The target is glutathione peroxidase.

Target sequence: MATYYSYAQPRSVHEFIVKDASGKDVNLSIYKGKVLLIINVASLCGLTKKNYTYLTQLYDKYKDLGFEILAFPSNQFKQEPGTNEEIVEFACTNYKAEFPIFDKIEVNGSNAAPIFKYLKSTKRGFMGDRIKWNFTKFVVDKHGNVVDRISPFTPLKIVEKDLKKLLGVPK

Starting minibinder sequence: DEEGEEFVLASVAEVFQRAERYGDSAEEANELIYEMFERMLAAGEGSESIRKKVAEAKKRFDNGEKNFTPEEFAKMFRSAQ

All structures and binding effects described here are computed predictions, and none has been measured in an experiment.

Trial 1 applies A10I+M36F+A43D to the starting design, the first parent sequence. Binder Ala10, in helix 1, rests against target Phe126, while in helix 2 Met36 packs against target Phe153 and Ala43 just reaches it. The variant ranks lower. It cannot be placed reliably on the target, so any explanation is tentative: the larger side chains may crowd the aromatic rings, or aspartate may be costly beside a nonpolar surface.

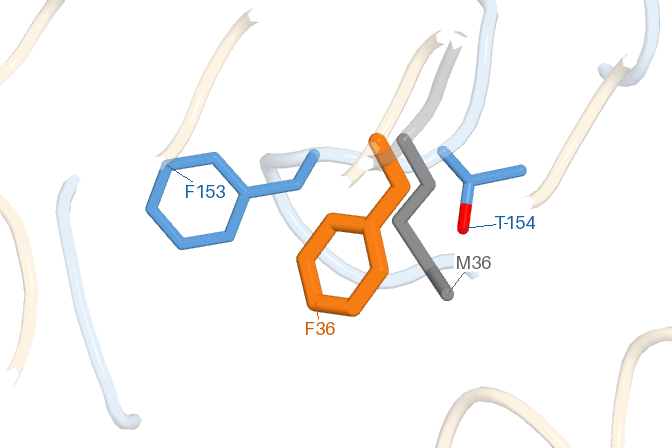
M36F laid onto the parent's pose near target Phe153 and Thr154, with the old side chain gray, the new one orange and target residues blue. The close-ups each come from a single predicted structure, whose polar contacts are dashed; the discussion ignores those that don't recur across predictions.

Trial 2 makes Q17Y+E45F. Binder Gln17 has no lasting contact with the target, and Glu45, in a loop, lies against target Trp133. Predicted binding is essentially unchanged. Tyr17 also finds no steady partner, Phe45 settles on target Phe153 instead, and binder Arg21 comes near the like-charged target Lys165. Exchanging one aromatic partner for another may offer little net gain, and the parent sequence stays.

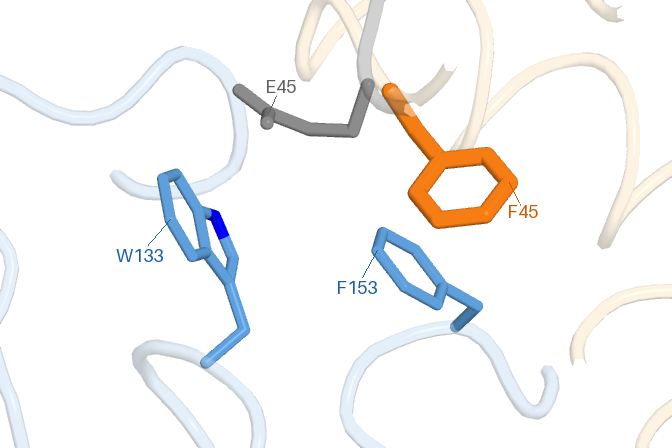
E45F with target Trp133 and Phe153.

In trial 3, A10R+E14I changes binder Ala10, against target Phe126, and Glu14, which skims target Phe126, Arg149, Ile150, Ser151 and Thr154. The pair is predicted to destabilize the complex. No dependable pose emerges. A long, charged arginine may fit poorly where a methyl group met a ring, but the isoleucine could equally be responsible.

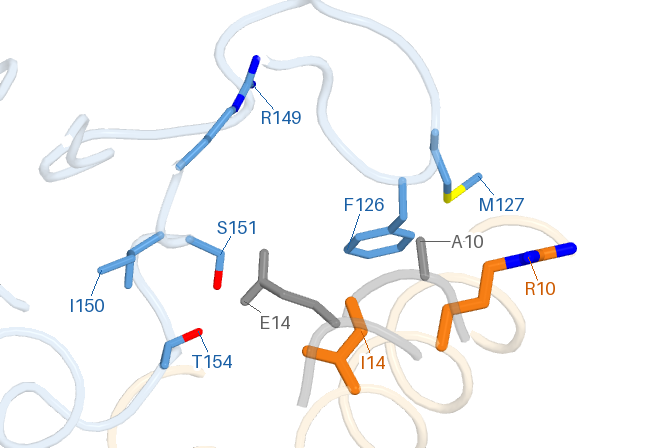
E14I and A10R with target Phe126, Met127, Arg149 and Thr154.

Trial 4 tests E35G+A43L in helix 2. Binder Glu35 packs against target Pro155 and forms a salt bridge with Lys157, while Ala43 grazes target Phe153. Predicted affinity is lower. The new contacts are uncertain, but glycine has no side chain for packing or ion pairing and tends to loosen helices. That is a plausible cause, though leucine's share is unknown.

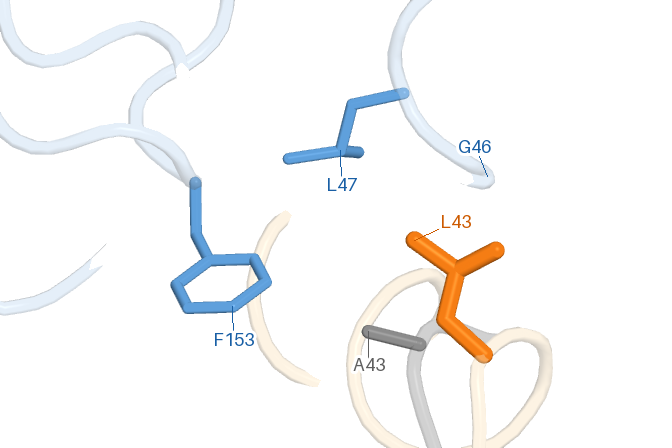
A43L laid onto the parent's pose, with target Gly46, Leu47 and Phe153.

Trial 5, A13S+E45L, alters binder Ala13, which touches target Phe126, and Glu45, beside target Trp133. The variant ranks about level with the parent sequence and is not kept. Its placement is unresolved. Serine is nearly as small as alanine, and leucine might substitute for the nonpolar part of glutamate, which could explain the tolerance.

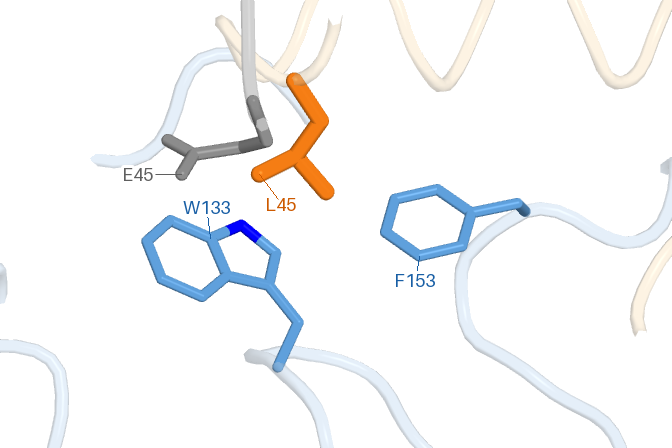
E45L with target Trp133 and Phe153.

Trial 6 combines E14N+M36Y. Binder Glu14 lightly contacts the target around Arg149, and Met36 lies on target Phe153. These replacements are expected to reduce affinity. There is no trustworthy structure to inspect. As in trial 1, a rigid ring replaces the flexible methionine, hinting that position 36 has little room for one, although neither trial isolates it.

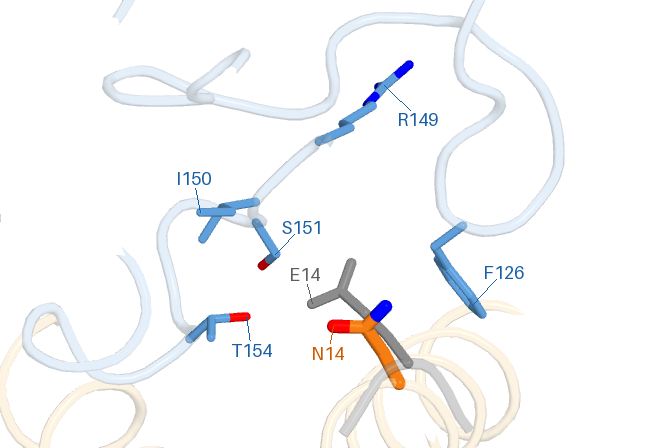
E14N with target Phe126, Arg149, Ser151 and Thr154.

Trial 7 is the single replacement R18M. Binder Arg18 forms a salt bridge with target Asp148, hydrogen bonds to the backbone of Arg149 and leans on Ile158. Predicted affinity stays about the same, and the parent sequence is retained. The variant's pose is uncertain. Methionine cannot reproduce arginine's polar interactions, so the contacts do not explain this result; nonpolar packing might compensate.

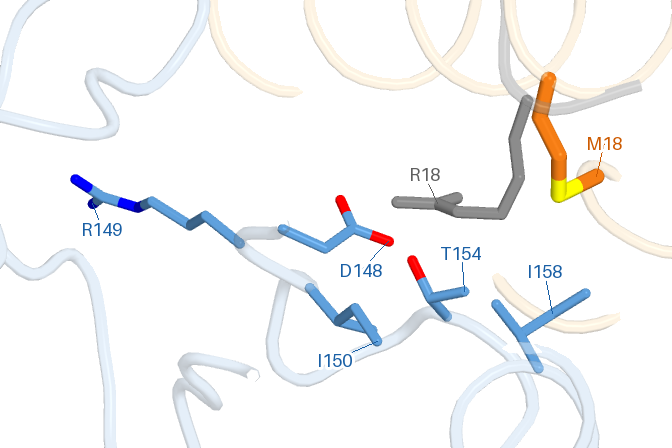
R18M laid onto the parent's pose, with target Asp148, Arg149 and Ile158.

Trial 8 makes S11E+R39V. Binder Ser11 only just reaches target Ser151, and Arg39 rests on target Pro155. The pair is predicted to stabilize the complex, and both replacements enter the parent sequence. The longer Glu11 hydrogen bonds to Ser151 and Val39 packs against target Phe153, while binder Glu6 loses its packing on target Met127. The hydrogen bond, the nonpolar contact or the removal of a positive charge near target lysines could each contribute.

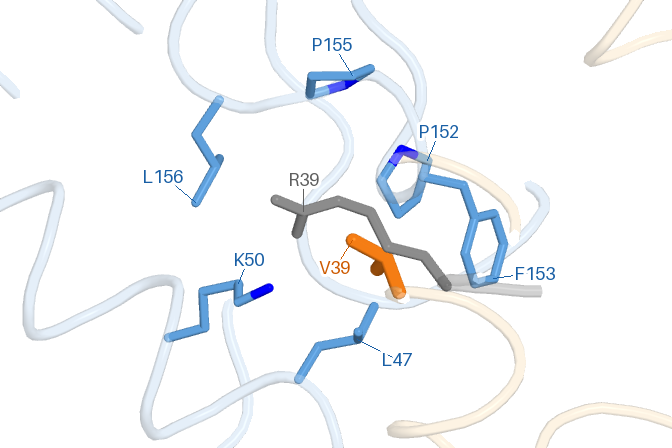
R39V with target Leu47, Lys50, Phe153 and Pro155.

Trial 9 introduces E6W+E11M+D24W. Binder Glu6 now only brushes target Phe126 and Met127, Glu11 bonds to target Ser151, and the loop residue Asp24 pairs with target Lys161. Predicted binding is far weaker. No reliable arrangement is found, but methionine cannot replace that hydrogen bond, nor tryptophan the salt bridge. Those losses, together with the added bulk, are likely causes.

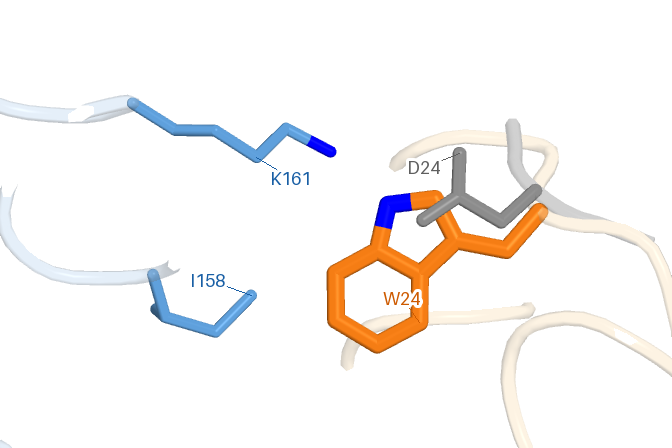
D24W laid onto the parent's pose, with target Ile158 and Lys161.

In trial 10, E11S+E45G+P70R changes binder Glu11, bonded to target Ser151, Glu45, against target Trp133, and Pro70, which sits in helix 4 without a regular target partner. The variant ranks lower. None of the new residues keeps a steady contact, although binder Met36 gains packing on target Pro155. Losing the interactions at positions 11 and 45 probably outweighs that gain, but their effects cannot be separated.

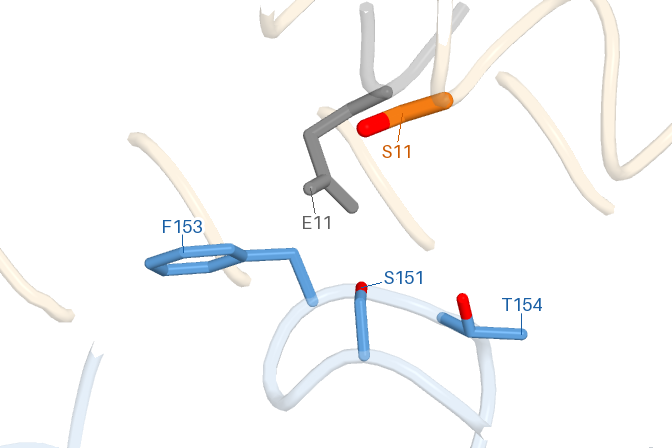
E11S with target Ser151, Phe153 and Thr154.

Trial 11 tests E14D alone, at a binder glutamate that now only grazes target Arg149. The replacement is expected to enhance affinity and is carried forward. Asp14 lightly touches target Thr154; elsewhere, binder Met36 gains packing on target Pro155 and binder Phe7 loses it on target Lys132. These shifts do not clearly explain the gain. With the charge preserved, the shorter side chain may simply let the surfaces fit together more easily.

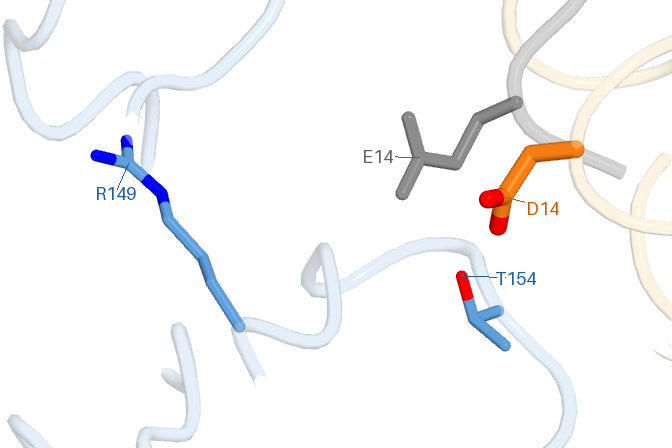
E14D with target Arg149 and Thr154.

Trial 12 makes L32R in helix 2, where binder Leu32 packs against target Pro155 and Lys157. Predicted affinity is much lower. Arg32 still touches Pro155 but brings its positive charge close to Lys157, and binder Met36 loses its own contact with Pro155. Repulsion is the likely reason: leucine can lie along a lysine's hydrocarbon stem without opposing its charged tip.

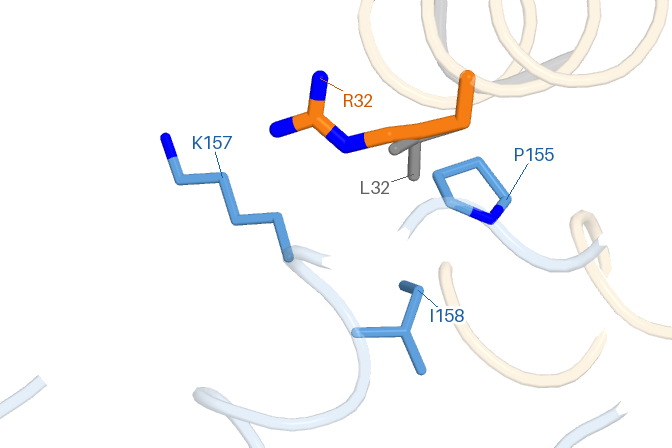
L32R with target Pro155, Lys157 and Ile158.

Trial 13, R18K, returns to the binder arginine that engages target Asp148, Ile158 and the backbone of Arg149. The ranking hardly moves, so Arg18 stays. Lys18 preserves all those interactions, as its similar shape and charge would suggest. Binder Arg21 gains a salt bridge to target Asp162, Tyr22 packs against that aspartate, and Val39 reaches target Lys50, yet these additions bring no clear predicted benefit.

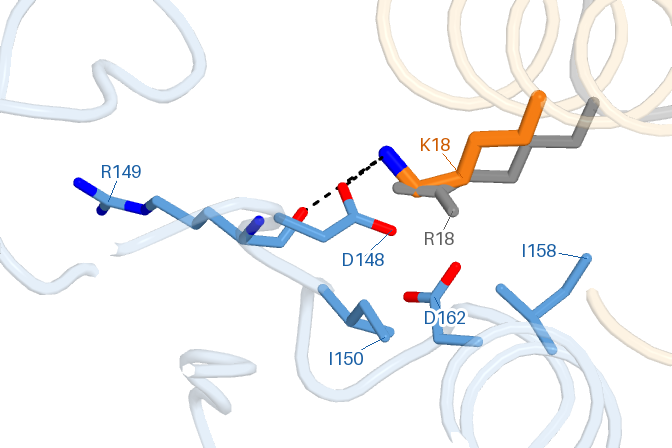
R18K with target Asp148, Arg149, Ile158 and Asp162.

Trial 14 applies E3D+R21H+E35A. Binder Glu3 has glancing contact with target Phe126 and Met127, as does Arg21 with target Asp148, Asp162 and Lys165, while Glu35 rests on target Pro155. The combination is predicted to destabilize the complex greatly. Its geometry is unclear. Alanine removes a negative charge near target Lys157, echoing trial 4, and histidine largely removes a positive one near the aspartates, so poorer charge matching may be involved.

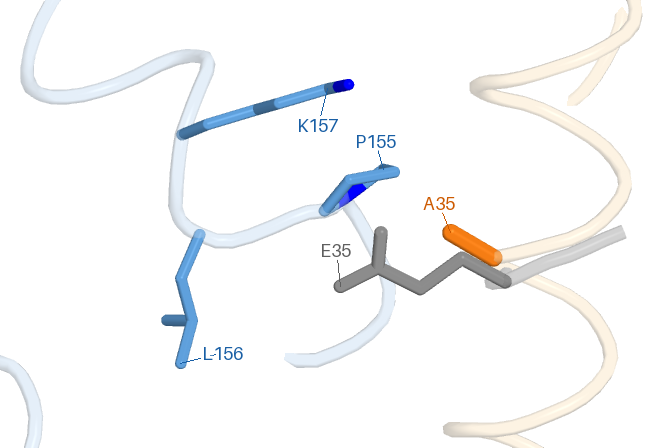
E35A with target Pro155, Leu156 and Lys157.

Trial 15 makes F7P+E35R+E45K. Binder Phe7 contacts target Phe126 and Phe153, Glu35 contacts target Pro155, and Glu45 lies against target Trp133 and Phe153. This variant ranks far lower. Without a credible pose, only general chemistry offers reasons. Proline lacks a backbone amide hydrogen and may distort helix 1, while arginine at position 35 could repel target Lys157. The charge reversal at 45 may add to the cost.

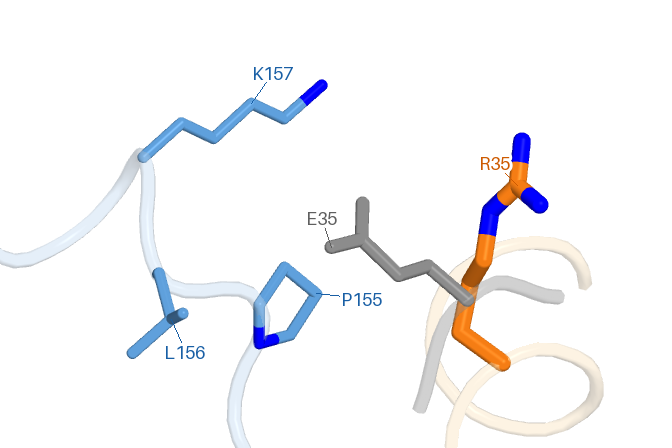
E35R with target Pro155, Leu156 and Lys157.

In trial 16, F7Q+A42L replaces binder Phe7, against target Phe126 and Phe153, and Ala42, which has no consistent target contact. Predicted binding is stronger, and the variant becomes the parent sequence. Gln7, well suited to a helix, keeps the Phe126 contact. Leu42 reaches target Gly46 and Leu47, and binder Val39 gains packing on target Lys50. Extending the interface along helix 2 may supply the benefit, though neither replacement is tested alone.

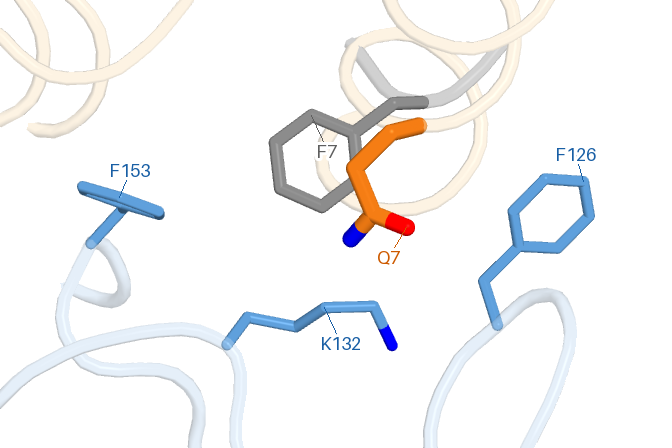
F7Q with target Phe126, Lys132 and Phe153.

Trial 17 combines Y22H+L32I+V39Y. Binder Tyr22 packs against target Lys161 and hydrogen bonds to Asp162, Leu32 touches target Pro155 and Lys157, and Val39 meets target Leu47, Lys50 and Phe153. Together the replacements are expected to enhance affinity, and all are kept. Each retains its predecessor's contacts and adds packing on the target: His22 on Asp162, Ile32 on Ile158 and Tyr39 on Pro155. Binder Arg18 also gains a salt bridge to Asp162, Ala43 settles on Phe153, and Leu42 trades Leu47 for Lys50. A closer fit across both helices seems likely, with no single replacement identifiable as the cause.

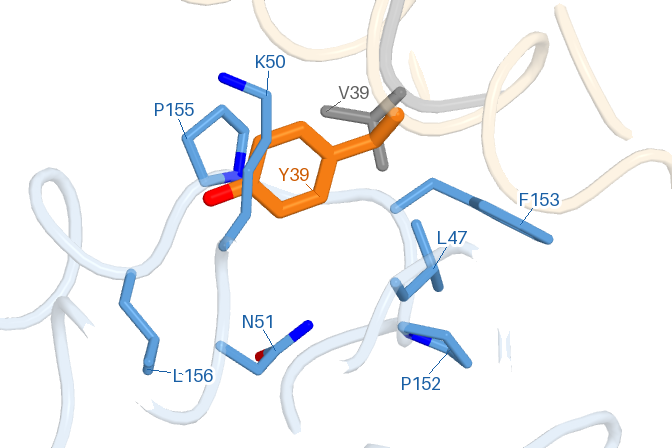
V39Y with target Leu47, Lys50, Phe153 and Pro155.

The best design overall comes from trial 17 and ranks far higher than the start, with a confidently predicted interface. It carries F7Q+S11E+E14D+Y22H+L32I+R39Y+A42L.

Final sequence: DEEGEEQVLAEVADVFQRAERHGDSAEEANEIIYEMFEYMLLAGEGSESIRKKVAEAKKRFDNGEKNFTPEEFAKMFRSAQ

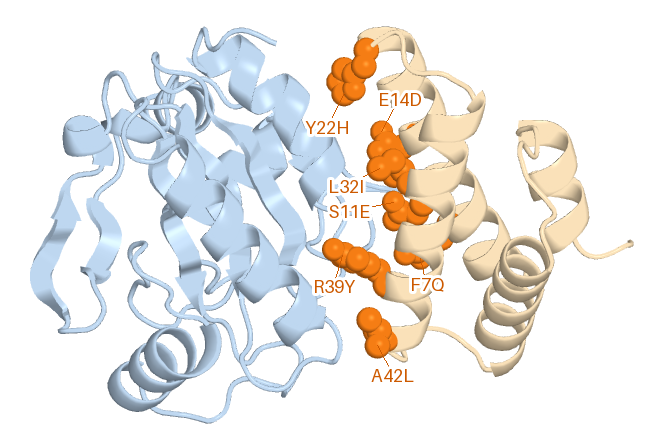
The whole final complex, with the target pale blue, the binder pale orange and side chains that differ from the start as orange spheres.

The predictions favor a binder whose helix 2 covers target Phe153 and Pro155 with largely nonpolar side chains and extends toward Leu47 and Lys50. Binder Ile32, Met36, Tyr39, Met40, Leu42 and Ala43 provide that surface. On helix 1, Glu3, Glu6, Gln7 and the small Ala10 cover target Phe126 and Met127, and position 7 need not be aromatic.

Around this packing, the models favor complementary polar groups: binder Glu11 for target Ser151, His22 for target Asp162, and the acidic Asp24 and Glu35 for target Lys161 and Lys157. Aspartate is preferred to glutamate at binder position 14. Binder Arg18 pairs with target Asp148 and Asp162, though lysine and methionine rank similarly in earlier parent sequences. Position 45, beside target Trp133, appears to accept glutamate, leucine or phenylalanine.

The clearest thing to avoid is arginine at binder position 32, next to target Lys157. With less certainty, because the replacements come in combinations, the predictions also disfavor losing the acids at 11, 24 and 35, placing bulky residues at 10 or aromatic rings at 36, and putting proline or glycine into the contacting helices.